The target is a gamma-glutamylcyclotransferase AIG2-like domain-containing protein from Actinomycetes.

Target sequence: MEHLFSYGTLRLASVQRGTFGAELPTRDDALPGFRLGMLTITDPHVIALSGSDQHPILEATDDPTDRVAGSVLDLTPEQLAAADAYEVADYVRVAVTLASGTPAWVYVAAR

Starting minibinder sequence: QLSSKEKFLELVKEGDEIIEALKELKRKGFLSFPDKVGLQFGRARLDEMMYDMIEEDDYSDEQLKKLKEFLDIFKIVIEEKKRANQ

Predicted complex (target, then binder):
């Protein structure tokens, strides 16, 4: 099983059903060394779709006392590939160690 | 005449085609980073609308119109980005 840390929409039952074909159990954890920044969207049609001109985005801080709360999903290799396909944004999957000590994947913006 | 369920399922198919078109724009590099983030949230809202509706067996004209209007905004964005990258 692959562990995926999510602070975003992959935690939603509707998104999980669309992405994985099933709702998945989750458990609480935290990601050290990151904070949630805010991203501004300016395209009016994109804003209309997203529901806001401001969205949280994960930012590395190099301070291990910074933490982002989120959830861990346990995924098969096929489900992890489906999560990769779900991500429309220019994210890459990187390996991290969560606050629990669990090694996991997280999606971060490509530089 | 299509039943309300058949009309809903046609809109689900339109949504699937929109998702594939968005993947193509991403692959071609036609989406800015802020637009990618916004469209991901828009996709989550579409999934939530369809999840809420799929529990029903009959749909009002207003429900179908709202879903169609949301899908049409995706189509506007797709065409904007195609034109901007000609």
């Amino acid at each position: 099983m692959e562990h995926l840390f999510s602070y975003g929409t992959l935690r939603l039952a509707s998104v999980q059903r669309g992405t994985f074909g099933a709702e998945l159990p989750t458990r609480d954890d935290a990601l050290p060394g990151f904070r949630l920044g805010m991203l501004t969207i300016t395209d009016p049609h994109v804003i209309a779709l997203s529901g806001s001109d401001q969205h949280p985005i994960l930012e590395a801080t190099d301070d291990p006392t910074d933490r982002v709360a989120g959830s861990v999903l346990d995924l098969t290799p096929e489900q992890l590939a489906a999560a990769d396909a779900y991500e429309v944004a220019d994210y890459v999957r990187v390996a991290v160690t969560l606050a629990s000590g669990t090694p996991a994947w997280v999606y971060v913006a490509a530089r | 005449q299509l039943s309300s369920k058949e009309k809903f399922l046609e809109l689900v198919k339109e949504g699937d085609e929109i998702i594939e078109a968005l993947k193509e724009l991403k692959r071609k590099g036609f989406l800015s980073f802020p637009d990618k983030v916004g469209l991901q949230f828009g996709r989550a809202r579409l999934d939530e609308m369809m999840y809420d509706m799929i529990e029903e067996d009959d749909y009002s004209d207003e429900q179908l119109k709202k879903l169609k209007e949301f899908l049409d905004i995706f189509k506007i964005v797709i065409e904007e980005k195609k034109r901007a990258n000609q």

All structures and binding effects described here are computed predictions, not measurements.

I'd call the first candidate, R43I, a heavy loser for predicted binding. R43, on the binder's second helix, rests against target Y86, while isoleucine finds no steady contact. Binder K26 and Q40 also lose their hydrogen bonds to target E87, so the damage in this background may involve the surrounding patch. The starting design remains the parent sequence.

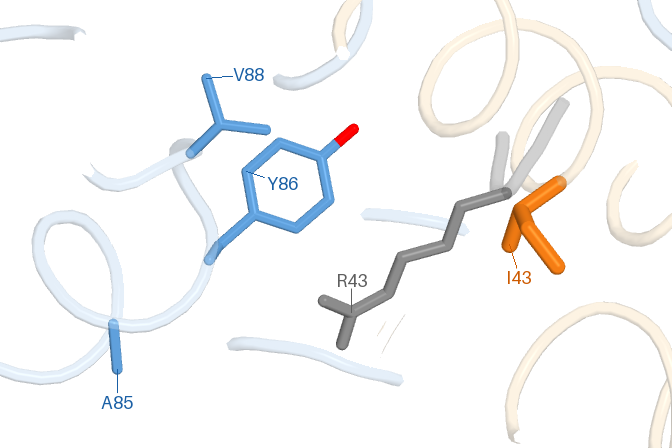
R43I beside target A85, Y86 and V88, with the old side chain in gray, the new one in orange and target residues in blue. Here and below, any dashes link polar atoms that lie close in one sampled model; a bond that most other predictions lack is treated as absent in the text.

The binder bearing D47Y is predicted to stick to the target better than the parent sequence. Aspartate only grazes target S14 and V15, whereas tyrosine lies against both and reaches G18 and Y86. The large ring probably covers surface that the short acid leaves open. D47Y joins the parent sequence.

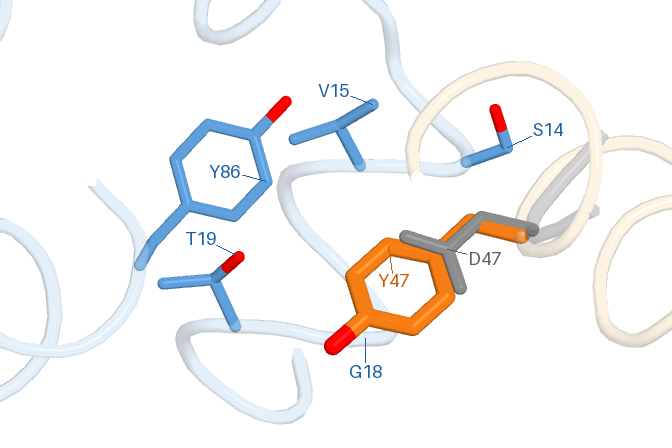
D47Y beside target S14, V15, G18 and Y86.

Versus the parent sequence, P34L with K36R is predicted to bind worse. Leucine keeps the contact with target L39 and adds I41, while arginine keeps the salt bridge to target D90 but leaves V88. These contacts offer no clear reason for the decline, and the pair is dropped.

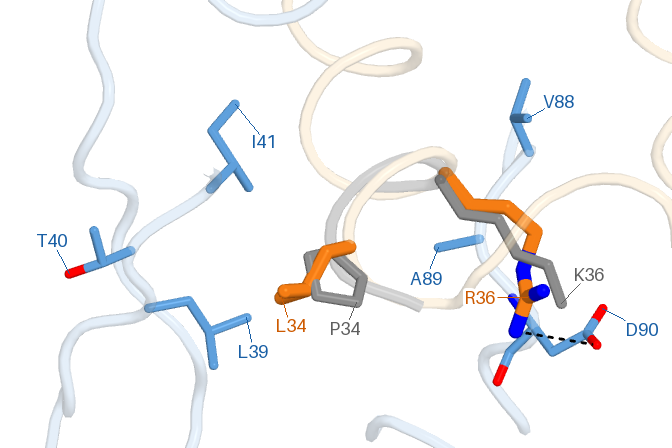
P34L and K36R beside target L39, I41, V88 and D90.

Placing K36R and F41D in the binding region disfavors modelled binding, so neither is kept. Arginine again pairs with target D90. Binder F41 sits against target T9, S50 and H55; aspartate hydrogen-bonds to the latter two but gives up T9. Those bonds may not repay the cost of stripping water from a charge, though this candidate does not isolate F41D.

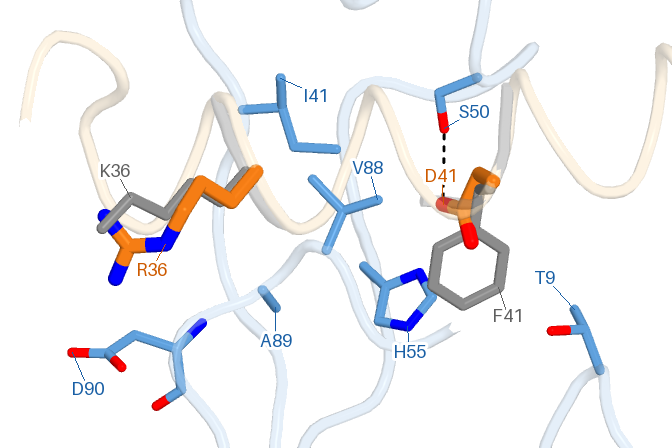
K36R and F41D beside target T9, S50, H55 and D90.

What K36R alone does to predicted binding is leave it about as is. The salt bridge to target D90 survives as the side chain shifts from V88 to A89. This suggests that the two preceding losses stem from P34L and F41D, alone or in combination with the arginine. The parent sequence stays unchanged.

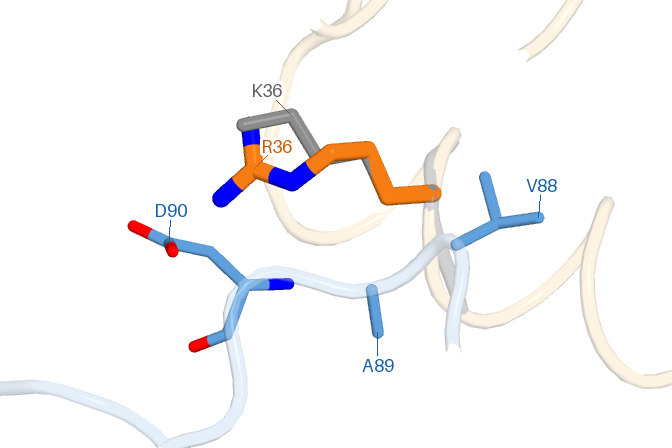
K36R beside target V88, A89 and D90.

I'd call K36L with R45H neutral for predicted binding, and the pair is not adopted. Leucine touches target A89 and D90 without a salt bridge. Histidine trades arginine's hydrogen bonds to the backbone of target A48 and L49 for one to that of S50. Neither positive charge seems essential, although one mutation could be offsetting the other.

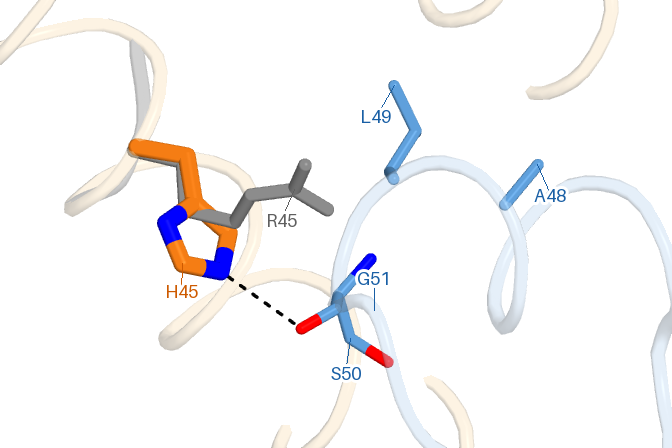
R45H beside target A48, L49 and S50.

The binder bearing R45L and D52W is expected to hold the target less well than the parent sequence, which stands. Leucine touches target S50, but its side chain cannot make arginine's hydrogen bonds. Tryptophan sacrifices a salt bridge to target R17 and finds no lasting partner. Either loss could be responsible.

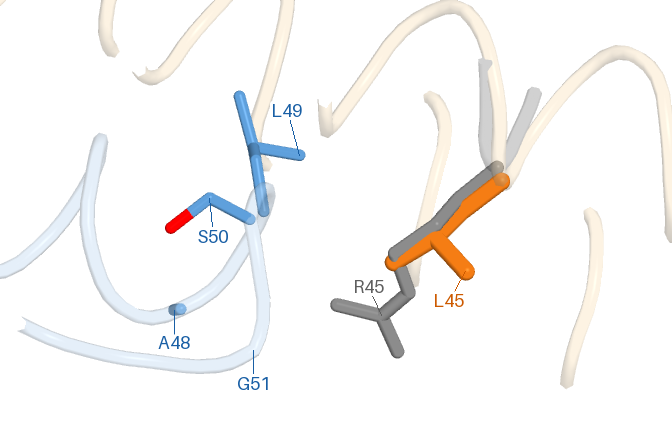
R45L beside target A48, L49 and S50.

Compared with the parent sequence, F41P with F74L binds worse in the model and is set aside. On the binder's third helix, L74 still meets target L49. Proline retains target S50 but loses T9 and H55. Because proline also tends to disrupt helices, it is the likelier culprit, though neither mutation is tested alone.

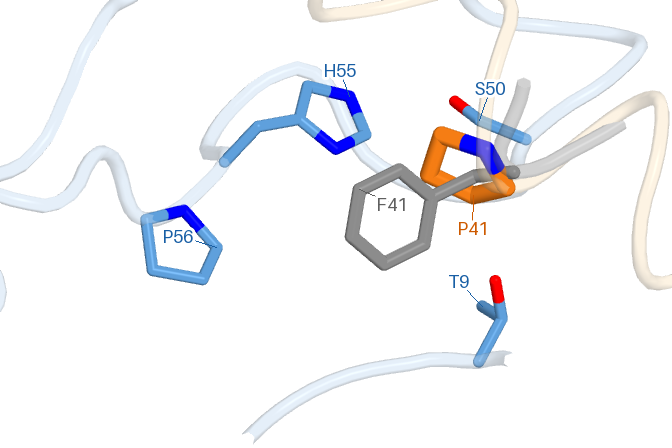
F41P beside target T9, S50 and H55.

Together, R43Q and R45K have a roughly neutral influence on predicted binding and are not carried forward. Glutamine stays against target Y86, while lysine loses the hydrogen bonds to the target backbone and only brushes L49. Those bonds appear dispensable in this pairing, which preserves the positive charge at binder position 45.

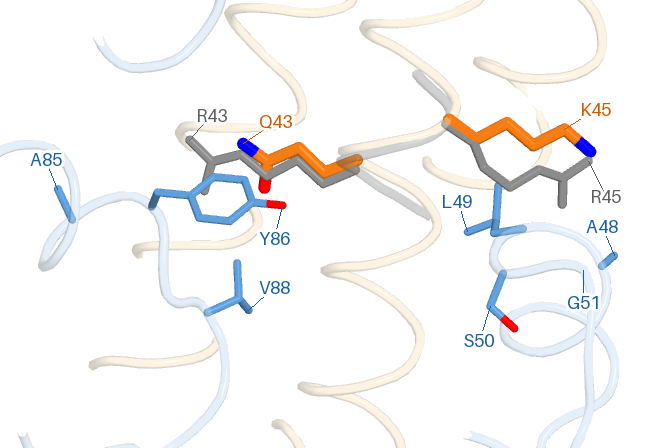
R43Q and R45K beside target A48, L49 and Y86.

What R45E does to computed binding is weaken it, so R45 stays. Like lysine, glutamate only skims target L49, and contacts alone do not separate the two. Charge might, since an acid is a poor partner for the backbone carbonyl oxygens that arginine can bond to.

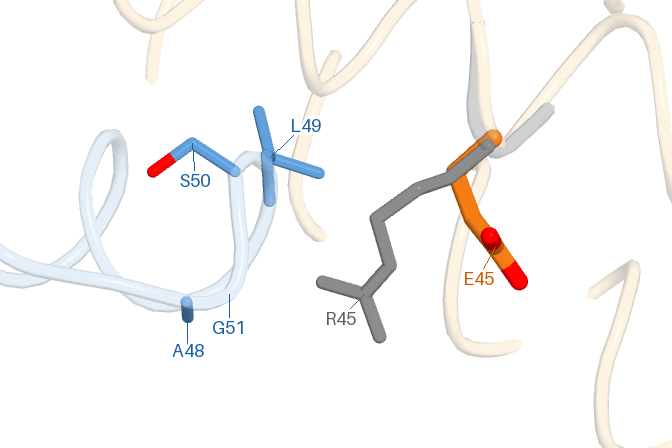
R45E beside target A48, L49 and S50.

I'd call Q40W a loser for predicted binding, and it is discarded. Tryptophan keeps glutamine's contacts with target Y86 and V88, adds E87 and Y91, and still hydrogen-bonds to Y86, though no longer to its backbone. The lost backbone bond or the extra bulk may outweigh the wider contact.

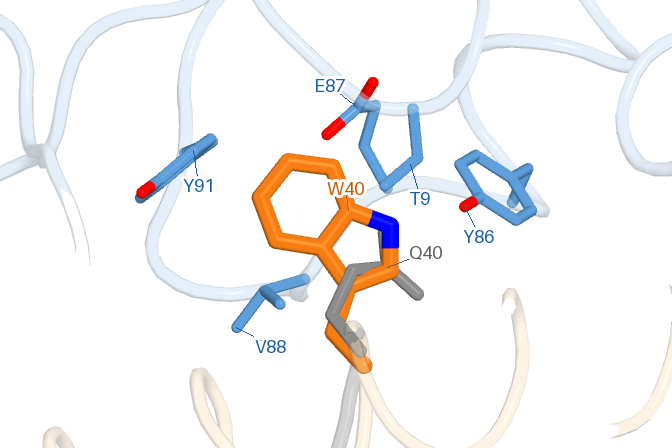
Q40W beside target Y86, E87, V88 and Y91.

The binder bearing K36A and E55D is predicted to stick better than the parent sequence. Alanine gives up the salt bridge to target D90 and nestles against V88 and A89, while binder K26, F33 and Q40 gain contacts on that loop. D55 forms a salt bridge to target R17, where E55 had no steady partner. Either change could supply the gain, and both join the parent sequence.

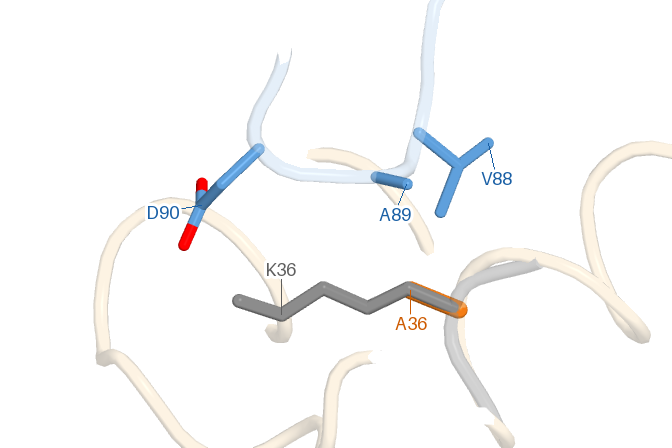
K36A beside target V88, A89 and D90.

Versus the parent sequence, E14K is expected to bind about equally well and is not retained. Neither side chain at this site on the binder's first helix engages the target, which probably explains why reversing the charge matters so little.

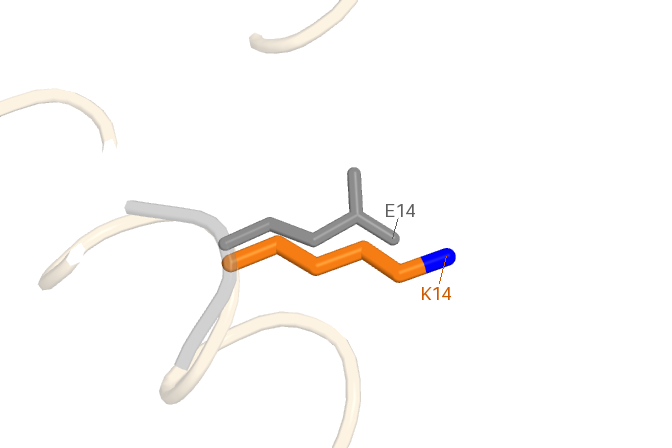
E14K, with no target residue close enough to be drawn.

Introducing Y47F and E48D into the binding region disfavors predicted binding, and both are dropped. Phenylalanine, lacking tyrosine's hydroxyl, stays against target V15 and G18 but loses Y86. D48 hydrogen-bonds to target S14, which E48 simply touches. Binder Y51 and D55 also lose their bonds to target R17, so the cost may be spread across this patch.

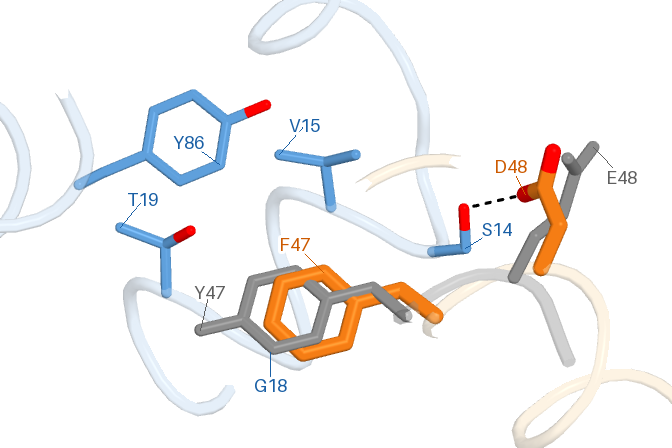
Y47F and E48D beside target S14, V15, G18 and Y86.

The modelled effect of A36R with F41D is to weaken binding, leaving the parent sequence in place. Arginine restores the salt bridge to target D90 but leaves V88. Aspartate again loses target T9 and hydrogen-bonds to S50 and H55. Extra polar bonds evidently need not improve a design.

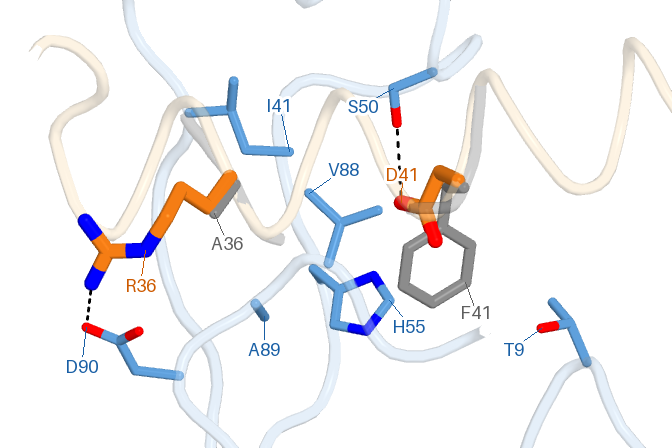
A36R and F41D beside target T9, S50, H55 and D90.

I'd call F41D alone neutral for predicted binding. Aspartate loses the ring's contacts with target T9 and P56, but touches S50 and hydrogen-bonds to H55. The ring thus seems replaceable here, and the earlier losses with D41 may reflect its pairing with binder R36. The parent sequence keeps F41.

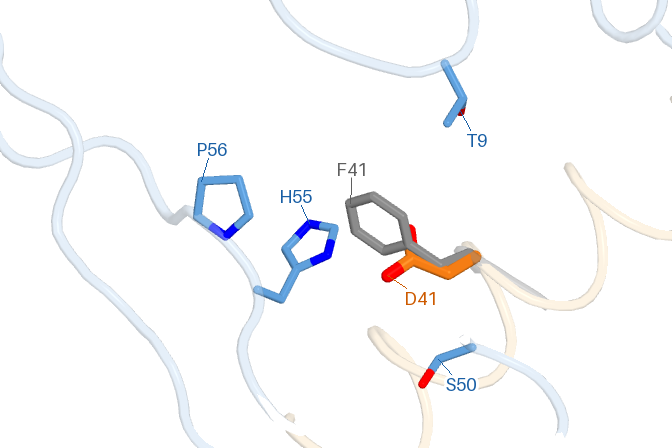
F41D beside target T9, S50, H55 and P56.

The binder bearing R43I and E56K is predicted to grip the target better, and becomes the parent sequence. Isoleucine loses arginine's hydrogen bond to the backbone of target Y86 and only grazes Y86 and V88. Binder position 56 has no steady contact before or after, so contacts do not explain the gain. Given how poorly R43I fares in the starting design, its effect probably depends on E56K or the mutations adopted since.

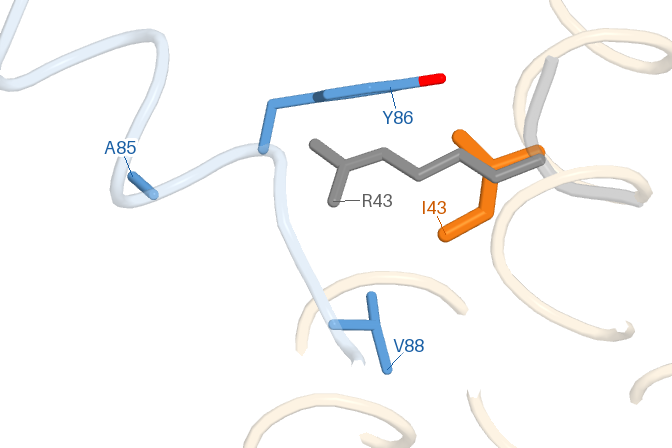
R43I beside target A85, Y86 and V88.

Versus the parent sequence, G38Y with V77R is predicted to bind far worse and is rejected. Tyrosine presses against target I41, V46 and L49 from a site that had no side chain, while arginine keeps target H45 but loses V46. Binder F33 also loses target L39. Crowding, a charge beside a nonpolar surface, or both may be to blame.

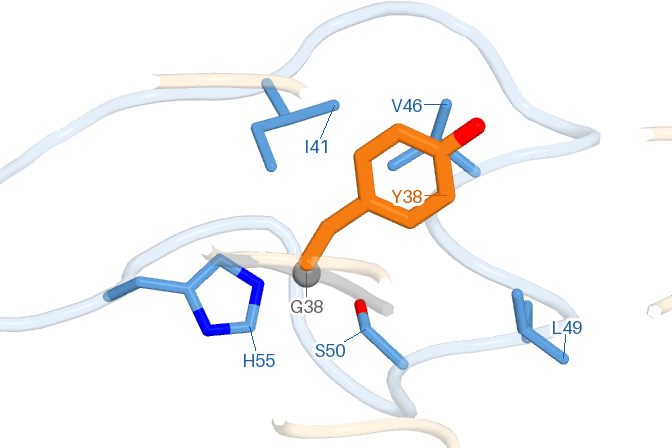
G38Y beside target I41, V46 and L49.

The best design overall carries K36A, R43I, D47Y, E55D and E56K, and is predicted to bind far better than the starting design, with a confidently modelled interface.

Final sequence: QLSSKEKFLELVKEGDEIIEALKELKRKGFLSFPDAVGLQFGIARLYEMMYDMIDKDDYSDEQLKKLKEFLDIFKIVIEEKKRANQ

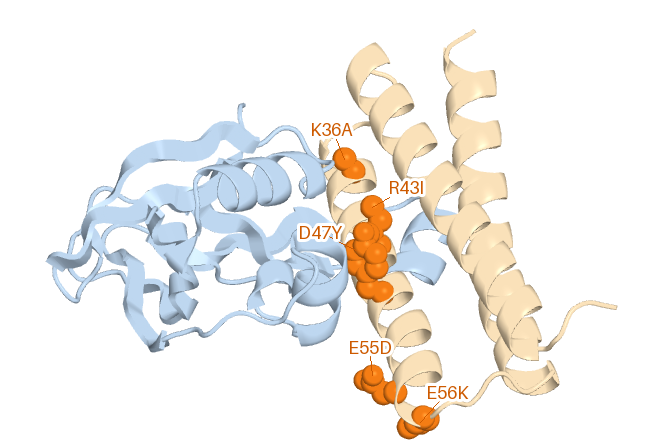
The final complex, with the target in pale blue, the binder in pale orange and the mutated side chains as orange spheres.

The predictions favor a binder whose second helix carries most of the interface. The clearest preference is for tyrosine at binder position 47, spanning target S14, V15, G18 and Y86. A small A36 against target V88 and A89 is favored together with an acidic D55 facing target R17. Glutamine suits binder position 40 and arginine suits 45, both bonding to the target backbone. Position 41 takes phenylalanine, or aspartate alongside A36, while the choice at 43 depends on context.

Binder F33 lies against target L39, I57 and Y91, and the third helix's nonpolar F70, I73, F74, I76 and V77 cover target H45, V46 and L49, though none is tested individually. In the binder, the predictions argue against glutamate at 45 and tryptophan at 40. From paired mutations only, they also discourage proline at 41, leucine at 34, R36 with D41, L45 with W52, F47 with D48, and especially a bulky residue at 38 with arginine at 77.